# A minibinder against a PilT domain-containing protein

The starting design was a helical minibinder of 65 residues: ARFDDLVLFFAARQDGFTPEQFEVLRRAIEEGKLKDIIANRGKMSPKELAEKVLKVVEEQMKKEQ

Its target was a PilT domain-containing protein from Pseudomonadota: MKILLDSHILLWLAWDKKENLSPQVVELLDDPTSEIYFSLASLWEIAIKSSLGKPDFDIDVEALAQGLIQVGCRMLAIELPHILKQAQYPFIHRDPFDRLLMAQAEVENVFFMTADTMILKYQKPYIIDVRSYKN

The two are predicted to dock like this:
């Protein structure tokens, strides 16, 4: 199963905060046959948040990316088709990073794991709610 | 578990491990030397976790000299 993770899911995994993930999601992510992706868009979003200087948000983005690669996750670059696809979506969700991530999953034909209720409103068959997913 | 190792790697990088210390950490994980720390990580702050990981890495580095 090919899976792109939302930015918040990356942080939850790195911080060992799995309480918001259903048991079925945890099993799926630990399955060695699962192909797990993270996007440069997520790293960019996290870097922006870290640069704003919030006292409790100081993330080493290089460390996050290297740790994800070390455990077998694959980095997904941003390509022109992703940008073009994102521009076609109705404006339900105003966050450009989340819309771009959804577009990357659609273009690359992979599942998209998120907990964002506004993204879930797009009701795409490839979007997985990490809080309630049952296999 | 794949993401147990992510927690260790991320904590080590956030604590400023050198490239040499990180390579030793990778080997220690492969040798199963971090199992007790992983099993008890829910009882630790991120700083306490990094300190315990560093202790294992430093012991391994002394043995490899």
């Amino acid at each position: 199963m090919k899976i792109l993770l939302d930015s918040h899911i990356l942080l939850w995994l790195a911080w060992d905060k799995k309480e918001n993930l259903s048991p079925q999601v945890v099993e799926l992510l630990d399955d060695p046959t699962s192909e797990i992706y993270f996007s440069l868009a997520s790293l960019w979003e996290i870097a922006i948040k870290s640069s704003l200087g919030k006292p409790d948000f100081d993330i080493d983005v290089e460390a996050l990316a290297q740790g994800l690669i070390q455990v077998g996750c694959r980095m997904l670059a941003i390509e022109l088709p992703h940008i073009l696809k994102q521009a076609q979506y109705p404006f339900i969700h105003r966050d450009p990073f989340d819309r771009l991530l959804m577009a990357q999953a659609e273009v690359e034909n992979v599942f998209f794991m998120t907990a964002d209720t506004m993204i879930l409103k797009y009701q795409k068959p490839y979007i997985i709610d990490v809080r309630s997913y049952k296999n | 578990a794949r993401f147990d190792d992510l927690v260790l790697f991320f904590a080590a990088r956030q604590d400023g491990f050198t490239p040499e210390q990180f390579e030793v950490l990778r080997r220690a994980i492969e040798e199963g030397k971090l199992k007790d720390i992983i099993a008890n990580r829910g009882k630790m702050s991120p700083k306490e976790l990094a300190e315990k990981v560093l202790k294992v890495v430093e012991e391994q580095m002394k043995k490899e000299q």

The binder's first helix laid Phe3, Leu6, Phe9 and Phe10 against a largely hydrophobic patch that included target Leu13, Ala14, Leu64, Leu68 and Val71. Around that patch, binder Arg2 hydrogen-bonded to the target's backbone, while binder Asp4 and Arg41 formed salt bridges with target Lys18 and Asp16, respectively.

Every structure and effect on binding here came from a computer prediction, with nothing measured. Each step made one mutation in the running best, and only improvements were carried forward.

## Around target Val71 and Ala63

We began with Phe9His, replacing a ring that rested on target Gln70 and Val71. The mutation was predicted to be harmful. The binder could no longer be placed reliably, perhaps because smaller, more polar histidine covered the valine poorly.

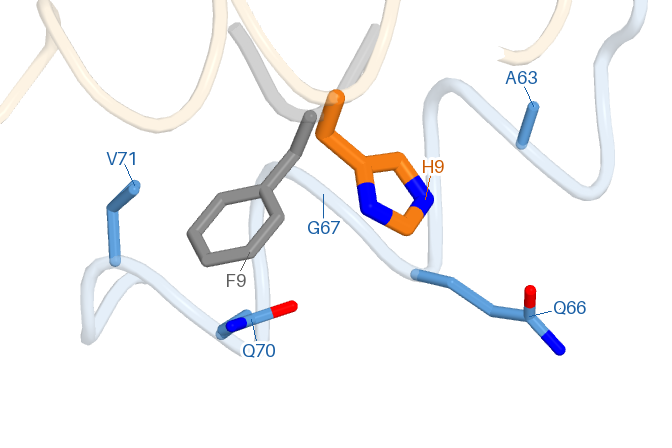
Phe9His near target Gln70 and Val71, with the old side chain gray, the new one orange and target residues blue. Here and below, any dashes link polar atoms that lie close in one sampled model; only those that persist from model to model count as bonds in the text.

Arg2Phe replaced the arginine that hydrogen-bonded to the backbone of target Leu29, Asp31 and Ser34 and lay against Ile36 and Val71. This too was predicted to be harmful. No dependable arrangement emerged, plausibly because a phenyl ring cannot donate hydrogen bonds.

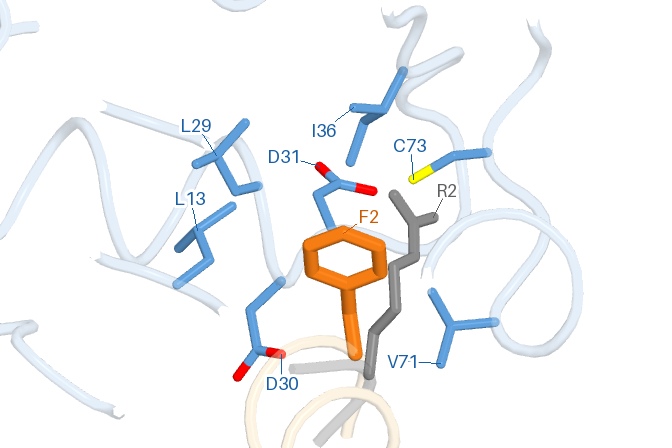
Arg2Phe near target Leu29, Asp31, Ile36 and Val71.

Arg13Ala shortened a side chain that touched target Ala63 and hydrogen-bonded to Gln66. It was predicted to be helpful and gave a new running best. Alanine nestled against both residues, and binder Arg26 gained a hydrogen bond to the backbone of target Gln70. A small side chain may have let the helices settle together.

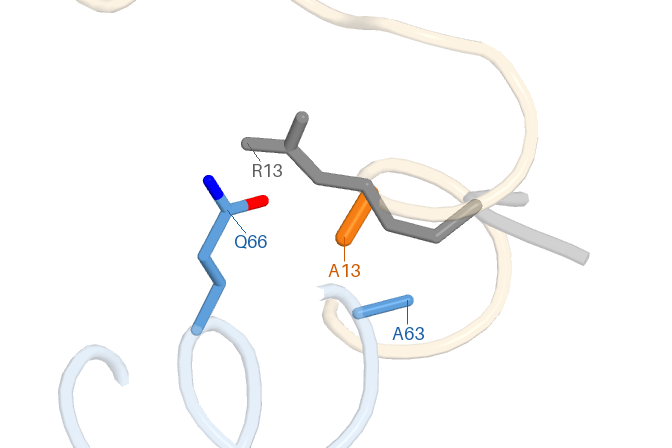
Arg13Ala beside target Ala63 and Gln66.

With Ala13 in place, Phe9Tyr added a hydroxyl to the ring lying on target Gln70 and Val71. The predicted effect was harmful. Tyrosine met Gly67 and Gln70 but left Val71, and among several shifts nearby, binder Arg26 lost its new bond. Accommodating the hydroxyl probably drew the ring off its hydrophobic partner.

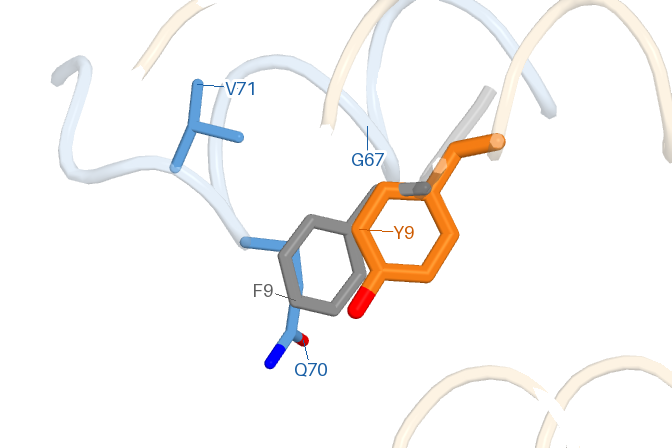
Phe9Tyr with target Gly67, Gln70 and Val71.

The next step, Arg2Ser, altered a residue then hydrogen-bonded to target Asp30, Asp31 and Ser34 and resting on Val71. It was predicted to be harmful. Serine only grazed Asp30 and Val71, apparently too short to do arginine's job, although binder Ala1 picked up contacts with target Leu29 and Val71.

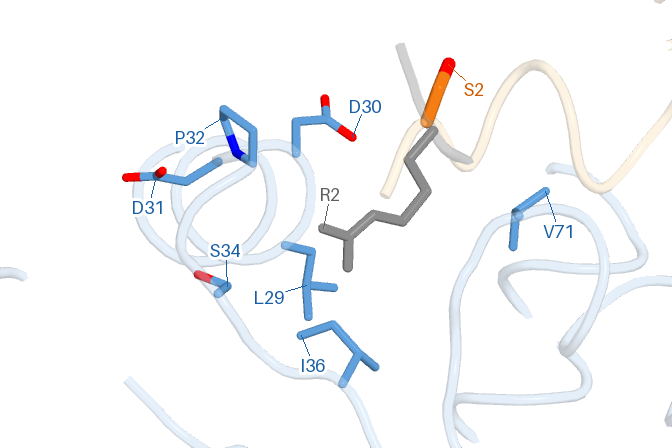
Arg2Ser with target Asp30, Asp31, Ser34 and Val71.

Ala13Lys put a long, charged side chain where alanine met target Ala63 and Gln66. It came out as harmful in the prediction. Lysine kept only Ala63, and binder Arg26 lost its bond to the target backbone, suggesting that the extra length disturbed a close fit.

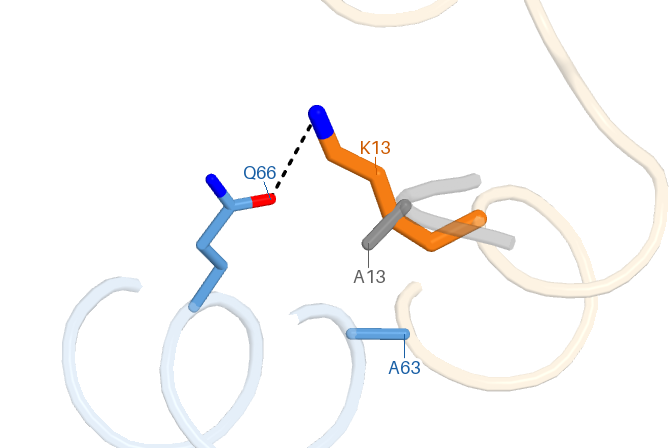
Ala13Lys beside target Ala63 and Gln66.

Phe9Pro exchanged the ring on target Gln70 and Val71 for proline, and was predicted to be very harmful. The binder's placement became uncertain. Proline lacks the backbone hydrogen a helix relies on, so it probably distorted the first helix as well as removing the aromatic contact.

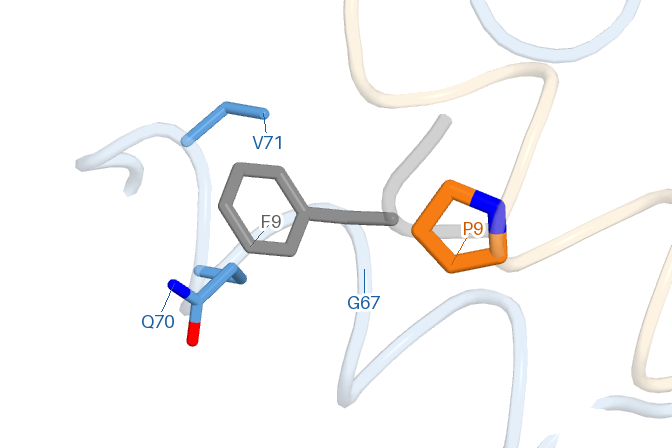
Phe9Pro near target Gly67, Gln70 and Val71.

## The aspartates at the rim

On the binder's third helix, Arg41Tyr replaced the salt-bridge partner of target Asp16, an arginine that also lay near the like-charged target Lys18. The mutation was predicted to be harmful. Tyrosine touched Asp16 and hydrogen-bonded to it, but a neutral partner seemed an incomplete substitute for a charged one.

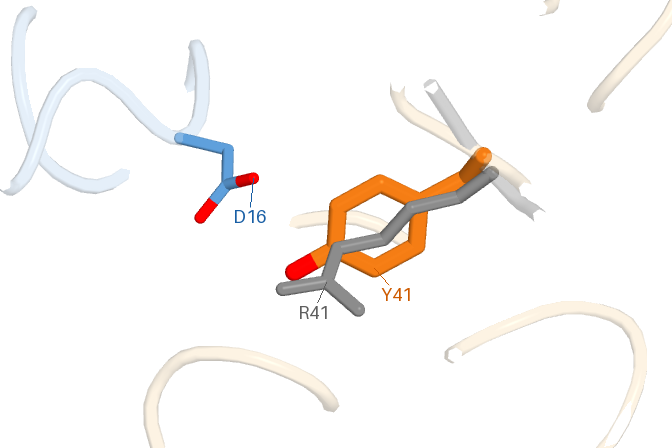
Arg41Tyr beside target Asp16.

Ala1Gly trimmed the binder's first residue, which only brushed target Asp30. Predicted to be helpful, it joined Ala13 in the running best. Glycine brushed Asp30 just as lightly, so the contacts did not explain the gain.

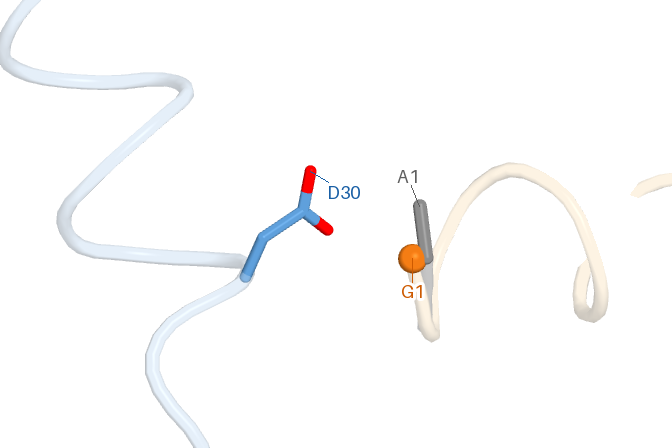
Ala1Gly beside target Asp30.

Gln14His changed a residue that by then made only faint contact with target Asp60 and Ala63. This step was predicted to be strongly harmful. Histidine skimmed target Asp58 instead, while binder Phe3 and Phe9 added contacts. None of this accounted for so large a penalty.

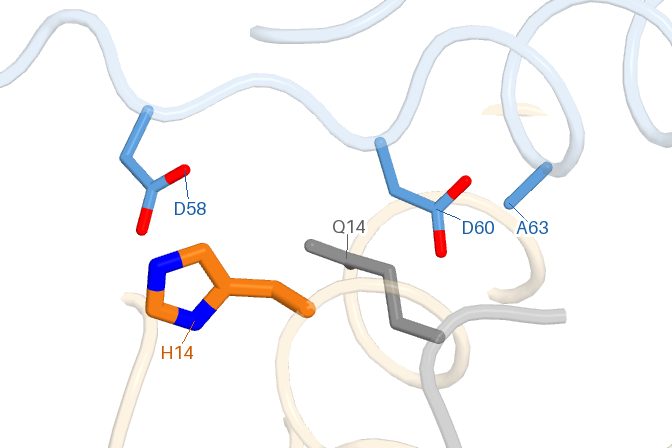
Gln14His near target Asp58, Asp60 and Ala63.

## The hydrophobic patch and its borders

Leu6Trp enlarged a side chain seated among target Leu13, Ala14, Gly67, Leu68 and Val71. It was predicted to be very harmful. Tryptophan reached Leu64 but lost Ala14 and Gly67, as though its double ring were too bulky to sit in the same way.

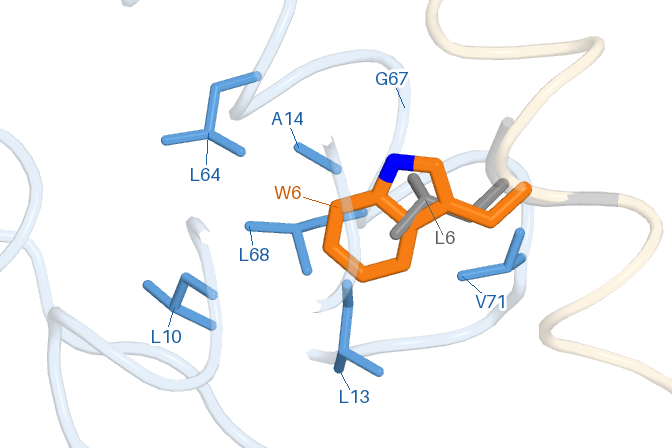
Leu6Trp among target Leu13, Ala14, Leu64, Gly67, Leu68 and Val71.

Arg2Asn put a short amide in place of the arginine bonded to the backbone of target Leu29, Asp31 and Ser34. The computed effect was harmful. Asparagine made only glancing contact with target Asp30 and Val71. It can donate hydrogen bonds, but presumably lacked the reach.

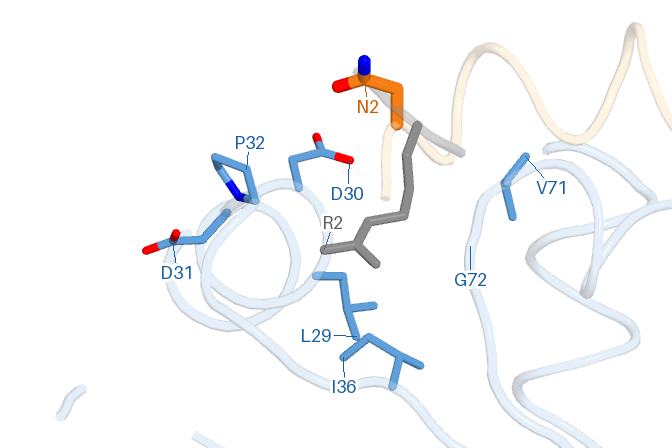
Arg2Asn near target Leu29, Asp30, Asp31 and Val71.

Arg2Glu reversed the charge of that same backbone-binding arginine, and was predicted to be severely harmful. Glutamate scarcely met target Asp30 and Val71. Its carboxylate could not donate to backbone carbonyls, and was probably repelled by target Asp30 and Asp31.

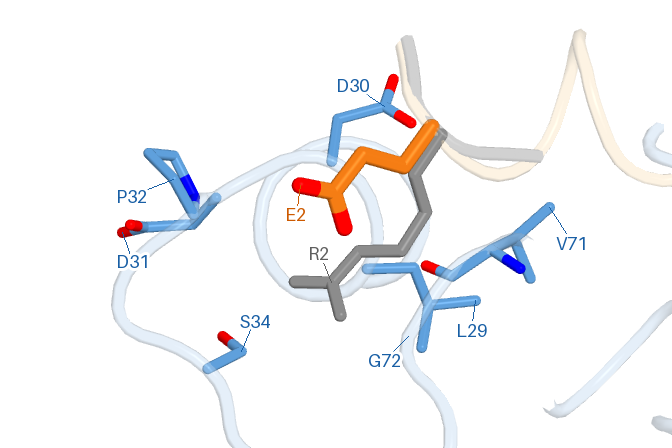
Arg2Glu near target Asp30, Asp31, Ser34 and Val71.

Arg41Leu swapped the arginine paired with target Asp16 for a hydrocarbon side chain. This was predicted to be very harmful. Leucine still touched Asp16 but made no polar bond, and binder Arg2 and Phe10 lost contacts too. Together with the tyrosine result, this suggested that Asp16 was best served by a salt bridge and less well by a hydrogen bond.

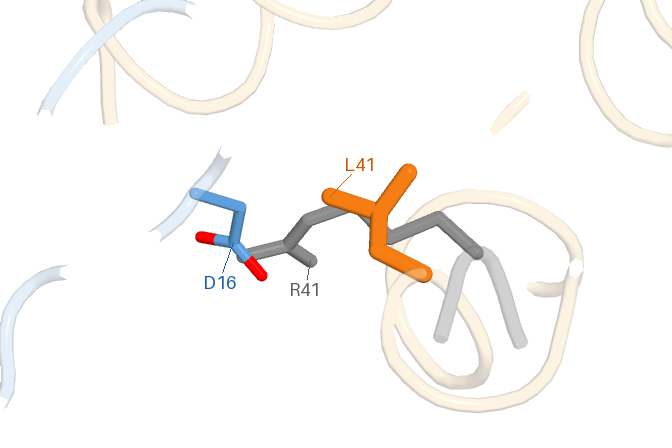
Arg41Leu beside target Asp16.

## Along the target helix from Ala63 to Val71

Ala13Lys came up again, now alongside Gly1, replacing the alanine against target Ala63 and Gln66. This time it was predicted to be strongly harmful. Lysine again kept only Ala63, and the backbone of binder Arg2 lost its hydrogen bond to target Asp30, hinting at a shift along the helix.

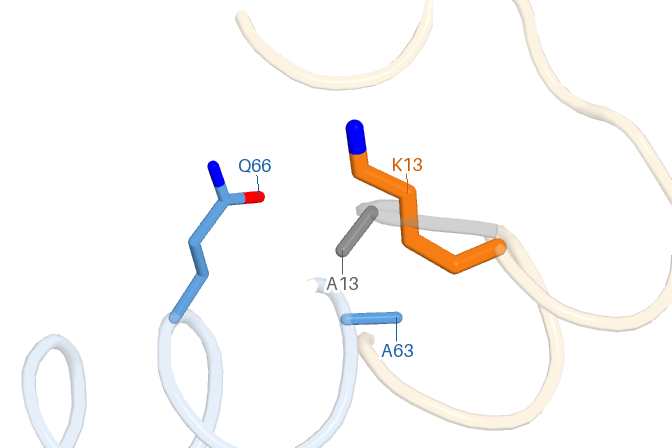
Ala13Lys with target Ala63 and Gln66.

Ala13Met gave that same contact with target Ala63 and Gln66 a long but uncharged side chain. The predicted effect was again very harmful. Methionine lost Gln66, and binder Arg2 lost the same bond. With arginine, lysine and methionine all behind alanine, size looked a likelier cause than charge.

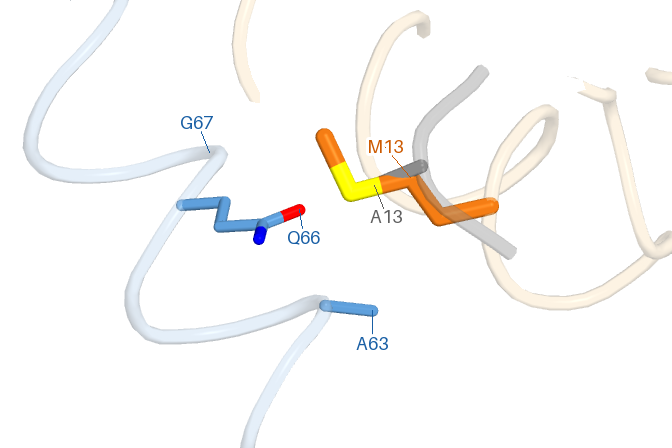
Ala13Met with target Ala63, Gln66 and Gly67.

Leu6Phe placed an aromatic ring where leucine touched target Leu13, Ala14, Gly67, Leu68 and Val71. It was predicted to be helpful and entered the running best. Phenylalanine kept all those partners and added Leu64, apparently filling the space more fully without tryptophan's excess bulk.

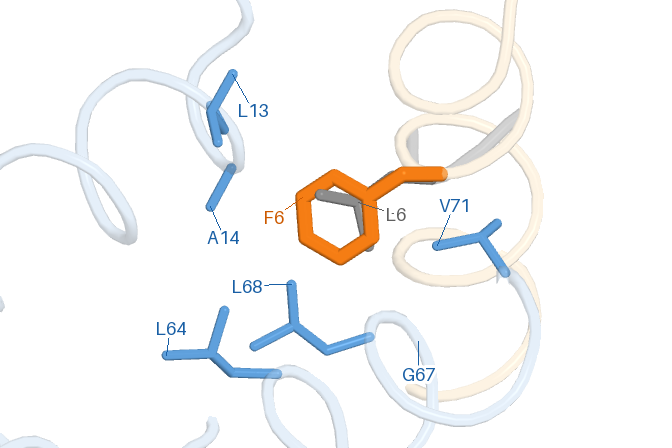
Leu6Phe among target Leu13, Ala14, Leu64, Gly67, Leu68 and Val71.

Phe6Val then shrank the side chain that spanned the patch from target Leu13 and Ala14 to Leu64 and Val71. This was predicted to be very harmful. Valine retained only Leu13 and Val71, probably leaving a gap that new contacts from binder Phe3 could not offset.

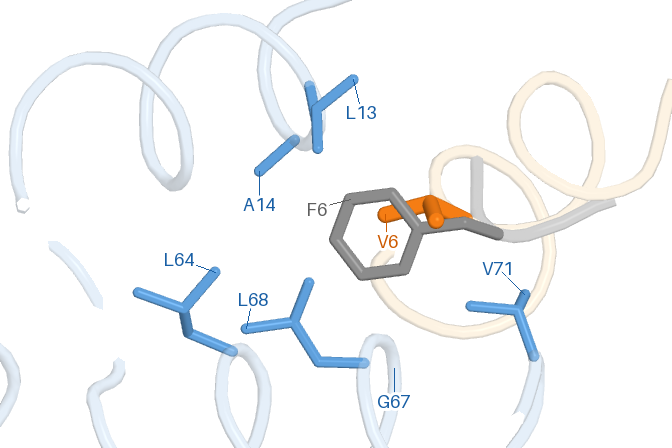
Phe6Val among target Leu13, Ala14, Leu64, Gly67, Leu68 and Val71.

## The whole interface

The best design overall carried Ala1Gly, Leu6Phe and Arg13Ala, and was predicted to be far better than the start, with a confidently modelled interface. Its sequence was: GRFDDFVLFFAAAQDGFTPEQFEVLRRAIEEGKLKDIIANRGKMSPKELAEKVLKVVEEQMKKEQ

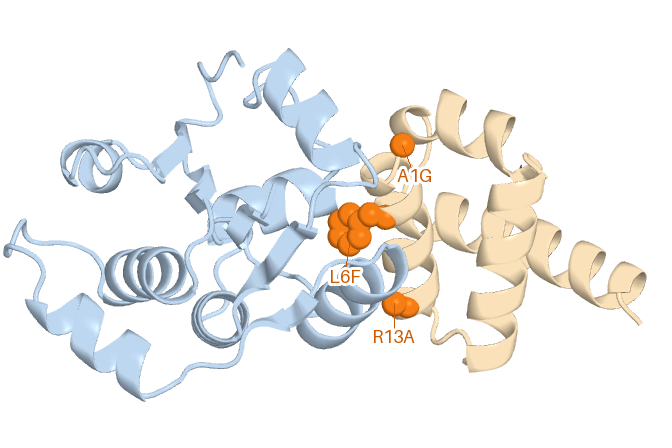
The final complex, with the target pale blue, the binder pale orange and the side chains that differ from the start as orange spheres.

So what did this target want from a binder? The predictions favored a helix with a hydrophobic face of carefully matched size. At binder position 6, phenylalanine did better than leucine, while tryptophan and valine did much worse. At position 9, they favored phenylalanine against target Val71 over polar rings and especially over proline. Binder Phe3 and Phe10 completed this face, though neither was varied. Position 13 did best with a small alanine, and long side chains fared poorly whether charged or neutral.

At the rim, the predictions favored arginine at binder position 2 to reach the target's backbone, and at position 41 to pair with target Asp16. The replacements most to avoid there were glutamate at 2 and leucine at 41. They also preferred glycine to alanine at binder position 1 and glutamine to histidine at 14, for reasons the contacts left open.